A protein surface that mixes exposed loop backbone, acidic side chains and nonpolar patches poses a chemical problem: a binder must replace the water around the polar groups while fitting closely against the greasy ones. Here the surface belonged to the ribosome maturation factor RimM from Ferrovibrio, and the binder was a nanobody. All structures and binding effects were computational predictions, with no experimental measurement behind them.

Target sequence: MSGTLLLGVVIGAQGVRGEVKVKTFTADPESLGDYGPLQDAGATKTYPLKVLRLSKGDVVIARIKGVEDRNAAEAMKGTELYIQRSALPQAGDGEFYFADLVGLTAVMSGRVLGRVTAVHNYGAGDMLEVKTDSGRSAMVPFTDDAVPEVDLAAGRVTVEPAFWLGDPGTEEDRKAEAAERAAEQAGE

Starting nanobody: QVQLQESGGGLVQAGGSLRLSCAASEHLSSNTLMGWFRQAPGKEREFVAAILWGNDITYYADSVKGRFTISRDNAKRTQYLQMSSLKPEDTAVYYCAAIPLGSGGGRGEDSAYWGQGTQVTVSS

In silico complex, binder last:
């Protein structure tokens, strides 16, 4: 394993005052700034970062020291934000950083099915998103039964066939369904 | 221990509809994925539909999209599978499952809970 871990990527500017949108790979997106100064891959530059608020899903709005206007924020697009693993709490046995799960090859019964592209937690528990070669995605509950083996050294996860779930709906559909269901439960 | 009881299976003609129910004996946490799986004779068990208990995000197998709808009633601890436009290839034993999910990067360690199954038979 490398000595650094990718925690986020700047995906664009927000507003005109230098705020940036950051796609995060932390289990809690708002914790992105809690681990210490983020850095580039080679640790030659640091990015002191403060999360201002959650935007959507795994995207936060943040301020990076020295990035004070929209032009500077736009110039940050594509910047990868790393941390030294030594700055992170050690993951316990059987626990994984989400950033380590993204990119693993998903294997079922010895056959490569695709690659883990995301880990989602929609407020109900962790689900792996696996994208197949056809471009279709499937969801896998992150449980011992559904994912009996995670092998970071080999770059693989093993998926049990019965737990290979179909596509989620679009992000907009998922958000609308969740809001509607929460409102219905609150009205009970 | 959670016990799951399916009901609503039976014999139906092609093009018909059935509604399956699955009642849980105990309160389900919001971290539970509830679902339906099916097994036809001589085949492996396959996924049909699932719903995240806490936020109602739904998932469907391609073979049932547009024909089946999963839903839940939290107060009754019950999930439902509305099956429409049934085909002979939908014939199977349908199993309800409750799958406790993990969080914080850990895999859920609790085994999935399975019902005893309910037979659905679709005749031509």
């Amino acid at each position: 394993m490398s000595g650094t871990l990718l925690l986020g990527v700047v995906i664009g500017a927000q507003g005109v005052r230098g705020e940036v949108k950051v796609k995060t790979f932390t289990a809690d997106p708002e914790s992105l700034g809690d681990y210490g100064p983020l850095q580039d891959a080679g640790a030659t530059k640091t990015y002191p970062l403060k999360v201002l608020r959650l935007s959507k899903g795994d995207v936060v709005i943040a301020r990076i020291k020295g990035v004070e206007d929209r032009n500077a924020a736009e110039a940050m697009k594509g910047t990868e934000l790393y941390i030294q693993r030594s700055a992170l709490p050690q993951a316990g046995d059987g626990e994984f950083y989400f950033a380590d799960l993204v990119g693993l090859t998903a294997v079922m019964s010895g056959r490569v099915l695709g690659r883990v592209t995301a880990v989602h937690n929609y407020g109900a528990g962790d689900m792996l998103e696996v994208k197949t070669d056809s471009g279709r995605s499937a969801m896998v509950p992150f449980t011992d039964d559904a994912v009996p083996e995670v092998d970071l050294a080999a770059g693989r996860v093993t998926v049990e066939p019965a737990f290979w779930l179909g596509d989620p709906g679009t992000e907009e559909d998922r958000k609308a369904e969740a809001a509607e269901r929460a409102a219905e439960q609150a009205g009970e | 221990q959670v016990q799951l009881q399916e009901s609503g299976g039976g014999l139906v003609q092609a093009g018909g509809s059935l509604r399956l129910s699955c009642a849980a004996s105990e309160h389900l946490s919001s971290n539970t994925l509830m679902g339906w799986f099916r097994q036809a004779p001589g085949k492996e068990r396959e996924f049909v539909a699932a719903i995240l208990w806490g936020n109602d995000i739904t998932y469907y197998a391609d073979s049932v999209k547009g024909r089946f709808t999963i839903s839940r009633d939290n107060a009754k601890r019950t999930q439902y599978l509305q099956m429409s436009s049934l085909k002979p290839e939908d014939t199977a034993v349908y199993y309800c499952a409750a799958i406790p999910l993990g969080s914080g990067g850990g895999r859920g360690e609790d085994s999935a809970y399975w019902g005893q199954g309910t037979q659905v038979t679709v005749s031509s």

Residues were numbered sequentially along each chain, without an antibody numbering scheme. Every mutation was in the binder, and the contact partners named for it were the target's. Each variant was built from the incumbent, the best design so far, and compared with it.

The first variant combined L52G and G102A. In CDR2, Leu52 had packed against the target's Tyr122 and Ala124, while Gly102 in CDR3 shared a backbone hydrogen bond with Asp126. Predicted binding was stronger, and this became the incumbent. Gly52 only grazed Ala124, and Ala102 kept the backbone bond. The binder's Ser103 gained a hydrogen bond to Asn121, while its Leu101 lost Met127. Removing bulk may have let the loops settle, or alanine may have steadied CDR3; the two effects could not be separated.

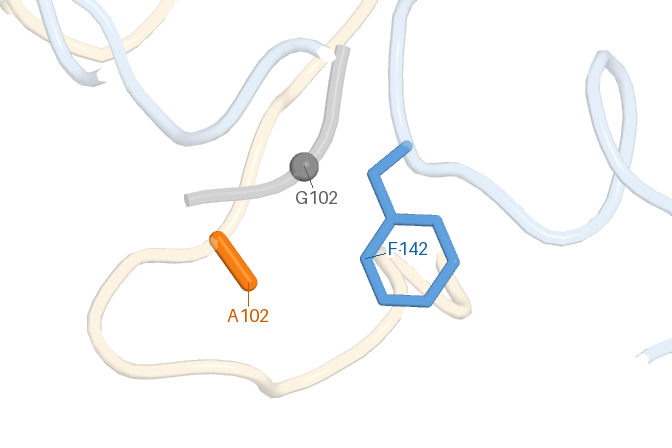
G102A near the target's Phe142, with the old side chain gray, the new one orange and target residues blue. Dashes in these pictures mark polar contacts in a single prediction; the text counts only contacts that most of the models share.

G54T and Y59T came next, both in CDR2. Gly54 had lightly touched Gly123 and Ala124, and Tyr59 had lain against Met127, Met139, Leu165 and Pro168. Predicted binding was much weaker. No reliable pose emerged, so new contacts could not be read. A short, polar threonine may have covered that nonpolar patch poorly, though branching at position 54 could also have been responsible.

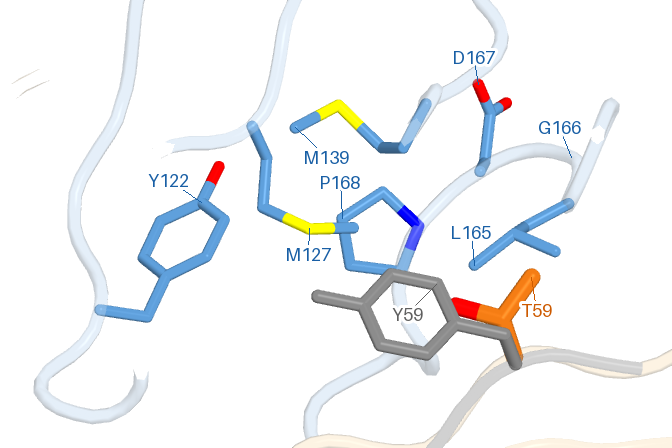
Y59T laid onto the earlier design's pose, near the target's Met127, Met139, Leu165 and Pro168.

G106K and A112I altered CDR3, where Gly106 had skimmed Gly94, Glu95, Asp126 and Phe142, and the backbone of Ala112 had hydrogen-bonded to Asp145. Predicted affinity increased, and both mutations were carried forward. Lys106 packed against Glu95 and formed a salt bridge with it, while Ile112 rested on Asp145 and Phe163. The binder's Lys65 also no longer sat near the like-charged Arg136 of the target. Better charge pairing and added nonpolar contact were both plausible causes.

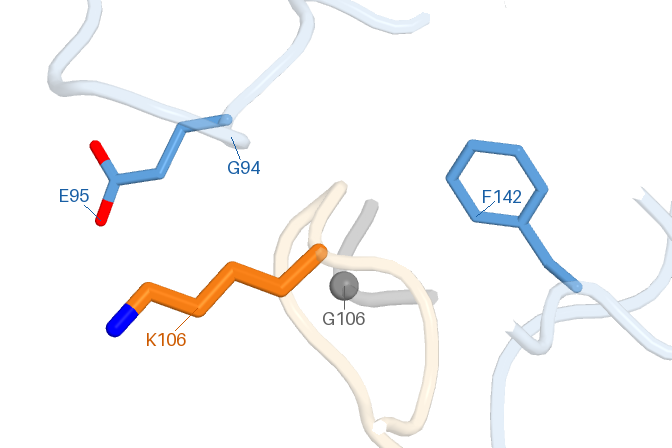
G106K beside the target's Gly94, Glu95 and Phe142.

N55D changed a CDR2 asparagine that had hydrogen-bonded to the backbone of Tyr122. Predicted binding was improved, making this the incumbent. Asp55 packed on Tyr122 and bonded to the backbone of Ala124, and the binder's Ile57 gained contact with Pro168. A carboxylate is a good acceptor for a backbone NH, which probably suited this loop.

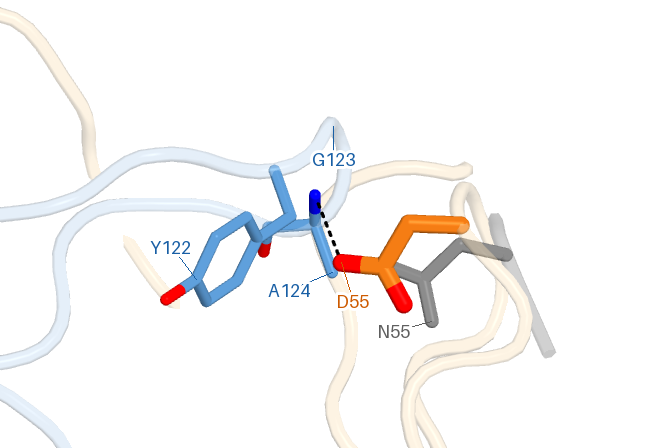
N55D beside the target's Tyr122, Gly123 and Ala124.

D55I replaced that aspartate, with its contacts to Tyr122 and Ala124, while D110Q changed a CDR3 residue that only brushed Asp145. Predicted affinity decreased. Ile55 packed on Gly123 alone, and Gln110 remained peripheral. The binder's Ile112 gained a backbone bond to Asp145, and its Leu33 lost Pro141. The missing hydrogen bond at position 55 was a likely cost, although this pair did not isolate it.

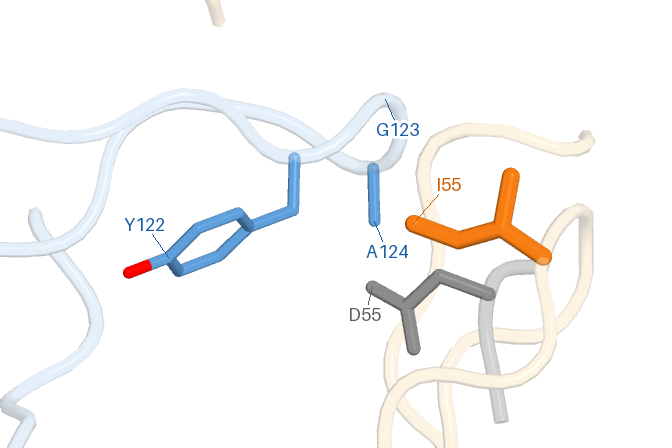
D55I beside the target's Tyr122, Gly123 and Ala124.

L101I swapped isomers in CDR3, where Leu101 had rested on Ala124 and Gly125. Predicted binding was essentially unchanged, and leucine stayed. Ile101 reached Gly125, Asp126, Pro141 and Thr143, while the binder's Leu33 lost Pro141. An aliphatic side chain of equal size apparently redistributed the packing without net gain.

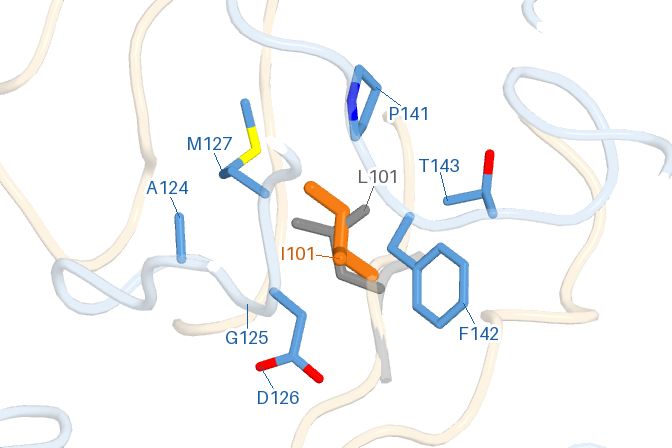
L101I among the target's Ala124, Gly125, Asp126, Pro141 and Thr143.

L101F put an aromatic ring in place of the same leucine, over Ala124 and Gly125. This was expected to reduce affinity sharply. Phe101 kept both partners and added Asp126, Met127, Pro141 and Thr143, while the binder's Leu33 again lost Pro141. The contacts alone did not explain so large a drop, but the rigid ring may have crowded the site.

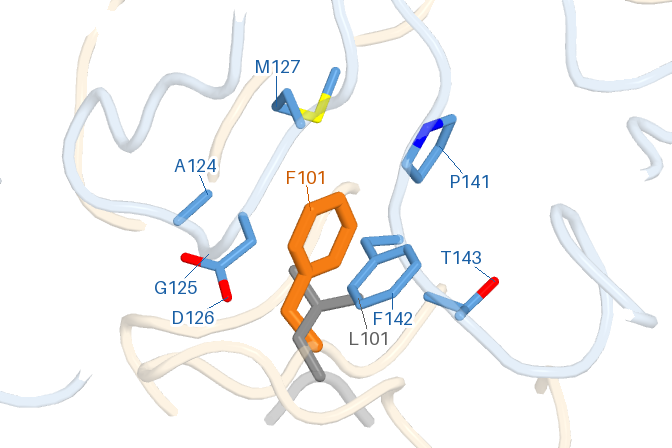
L101F among the target's Ala124 to Met127, Pro141 and Thr143.

S30L enlarged a CDR1 serine that had made only glancing contact with Gly123 and Ala124. Predicted affinity held steady, so the incumbent stood. Leu30 was just as marginal, and the binder's Arg107 traded a hydrogen bond with Gly94 for one with Pro148. The position probably lay too far out for extra bulk to matter.

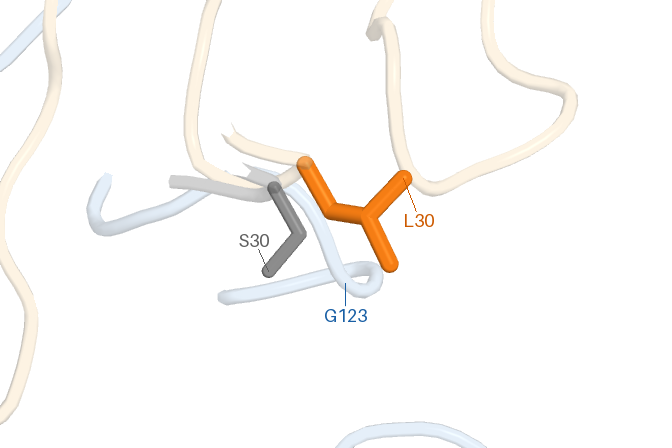
S30L near the target's Gly123.

G108A added a methyl group to a CDR3 glycine whose backbone bonded to those of Phe142 and Asp144. Predicted binding stayed about the same, and the mutation was dropped. Ala108 retained both bonds and packed on Thr143, while the binder's Ile57 lost Pro168. The main chain seemed to do the work here.

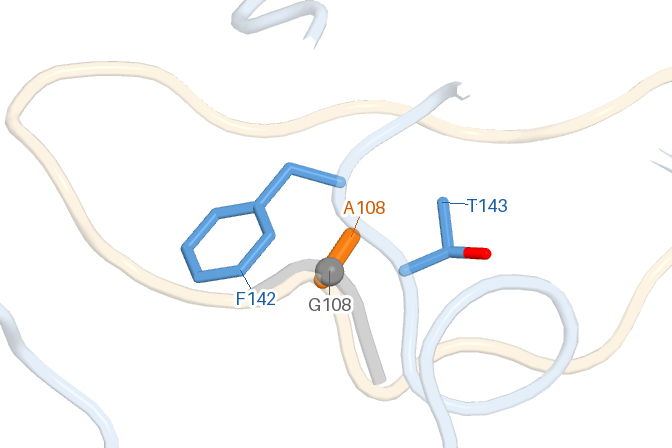
G108A beside the target's Phe142 and Thr143.

S30L was then paired with A102P. Ser30 had grazed Gly123 and Ala124, and Ala102 had held the backbone bond to Asp126. Predicted affinity showed no clear change, and neither was kept. Leu30 stayed at the edge and Pro102 preserved the bond. The binder's Thr32 gained a backbone bond to Ala124, and its Leu101 reached Met127 and Phe142. Because proline has no amide hydrogen, position 102 presumably bonded through its carbonyl.

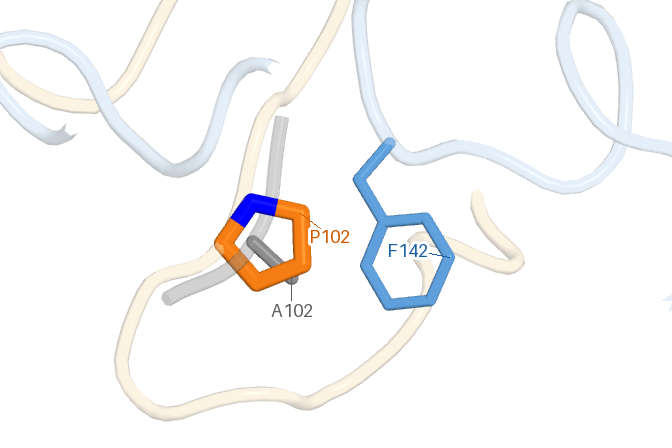
A102P near the target's Phe142.

S30A and G105Q changed the same outlying serine and a CDR3 glycine whose backbone bonded to Phe96 and Asp126. Predicted binding was comparable to the incumbent's, which was retained. Ala30 remained marginal. Gln105 kept the Phe96 bond and packed on Ala27 and Glu95, but lacked the bond to Asp126. Several contacts shifted elsewhere, and gains and losses may have cancelled.

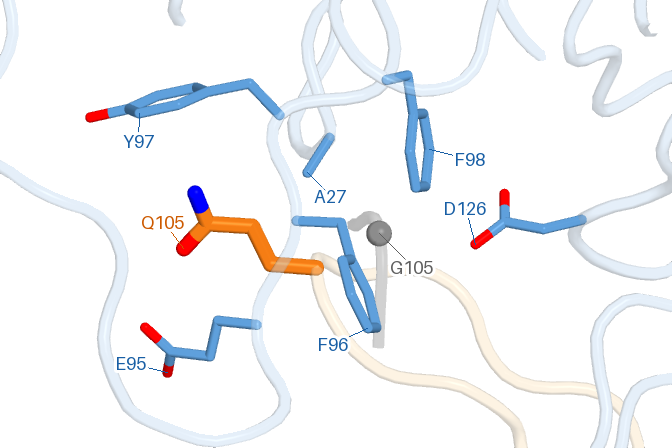
G105Q among the target's Ala27, Glu95, Phe96 and Asp126.

G54N and I57V returned to CDR2, where Gly54 had skimmed Gly123 and Ala124, and Ile57 had packed on Tyr122 and Pro168. Predicted affinity was little changed, and the pair was set aside. Asn54 packed on Gly123 and bonded to its backbone, while Val57 kept both of the isoleucine's partners. The new bond may merely have replaced one to water.

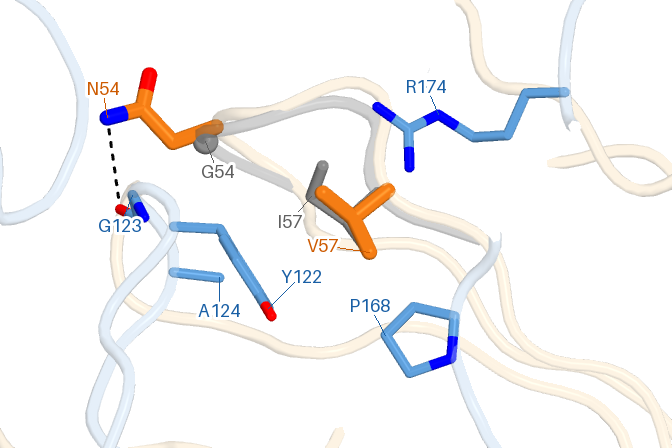
G54N and I57V near the target's Tyr122, Gly123, Ala124 and Pro168.

Y59L replaced the tyrosine lying on Met127, Met139, Leu165 and Pro168. Predicted binding was about level, so tyrosine remained. Leu59 held all of these except Met127, and the binder's Leu33 lost Pro141. The patch appeared to accept a sizeable nonpolar side chain without requiring a ring or hydroxyl.

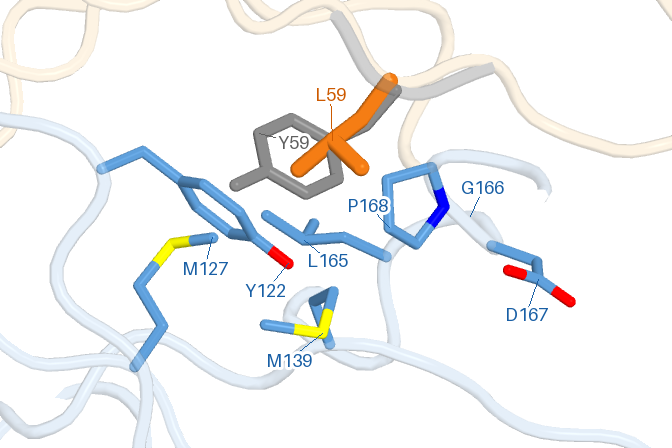
Y59L against the target's Met127, Met139, Leu165 and Pro168.

L101Q and A102R made two neighboring CDR3 residues polar. Leu101 had packed on Ala124 and Gly125, and Ala102 had bonded to the backbone of Asp126. Predicted affinity decreased steeply. The nanobody adopted a different pose, with Gln101 packing on Asn121 and bonding to its backbone, and Arg102 forming a salt bridge with Asp126. Lost nonpolar packing or the long arginine may have unseated the original arrangement, and the new polar contacts evidently did not compensate.

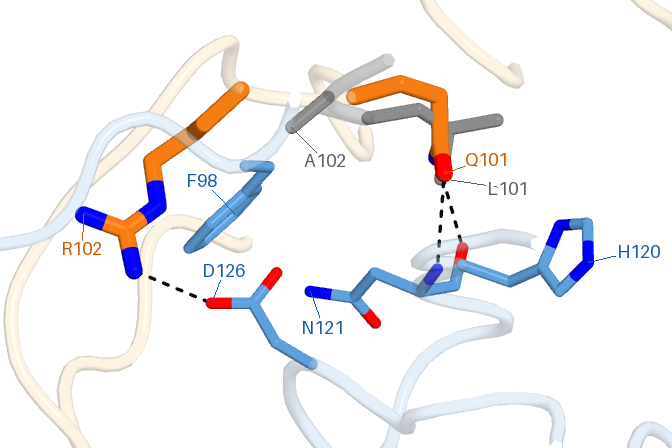
L101Q and A102R near the target's Asn121 and Asp126, with the old binder laid onto the new pose.

D55V alone replaced the aspartate that packed on Tyr122 and bonded to the backbone of Ala124. Predicted binding was reduced. Val55 touched only Gly123. The binder's Ile57 lost Pro168, and its Leu33 moved from Pro141 to Met127. Like isoleucine, valine has no side-chain acceptor, supporting the inference that this position benefited from hydrogen bonding to the target loop.

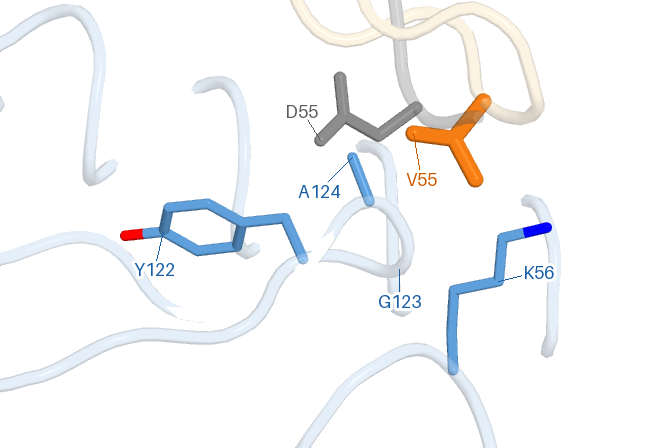
D55V near the target's Lys56, Tyr122, Gly123 and Ala124.

The best design overall was the incumbent established by N55D, which also carried L52G, G102A, G106K and A112I. Its predicted binding was far stronger than that of the starting nanobody, although the modelled interface was only moderately confident.

Final nanobody: QVQLQESGGGLVQAGGSLRLSCAASEHLSSNTLMGWFRQAPGKEREFVAAIGWGDDITYYADSVKGRFTISRDNAKRTQYLQMSSLKPEDTAVYYCAAIPLASGGKRGEDSIYWGQGTQVTVSS

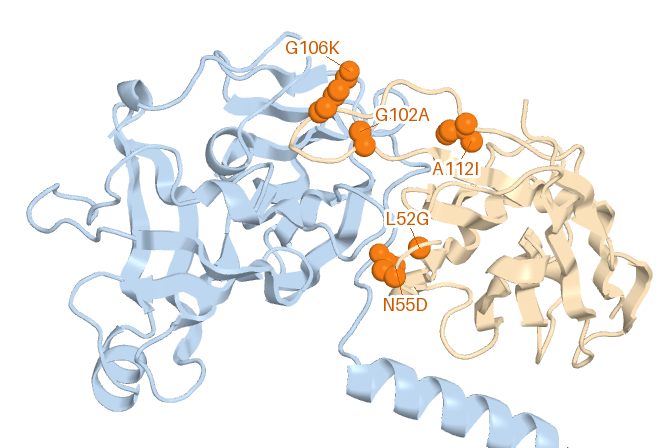
The final complex, with the target pale blue, the binder pale orange and side chains that differ from the start as orange spheres.

The predictions favored a binder that met this target's backbone with hydrogen bonds and its nonpolar patches with side chains of matching size. CDR3 carried much of the interface, through main-chain bonds from positions 102, 104, 105 and 108 to the target's Phe96, Asp126, Phe142 and Asp144, and through Arg107, never mutated, which paired with Asp144. Lysine at 106 near the target's Glu95 and isoleucine at 112 on its Phe163 were favored as a pair, as were glycine at 52 and alanine at 102. Elsewhere in the binder, the preferences were aspartate at 55, isoleucine or valine at 57, tyrosine or leucine at 59, and leucine or isoleucine at 101, with position 30 largely indifferent. The predictions argued against branched nonpolar residues at 55, phenylalanine at 101, and the combinations G54T with Y59T and L101Q with A102R. Extra contacts alone were no guarantee of stronger predicted binding.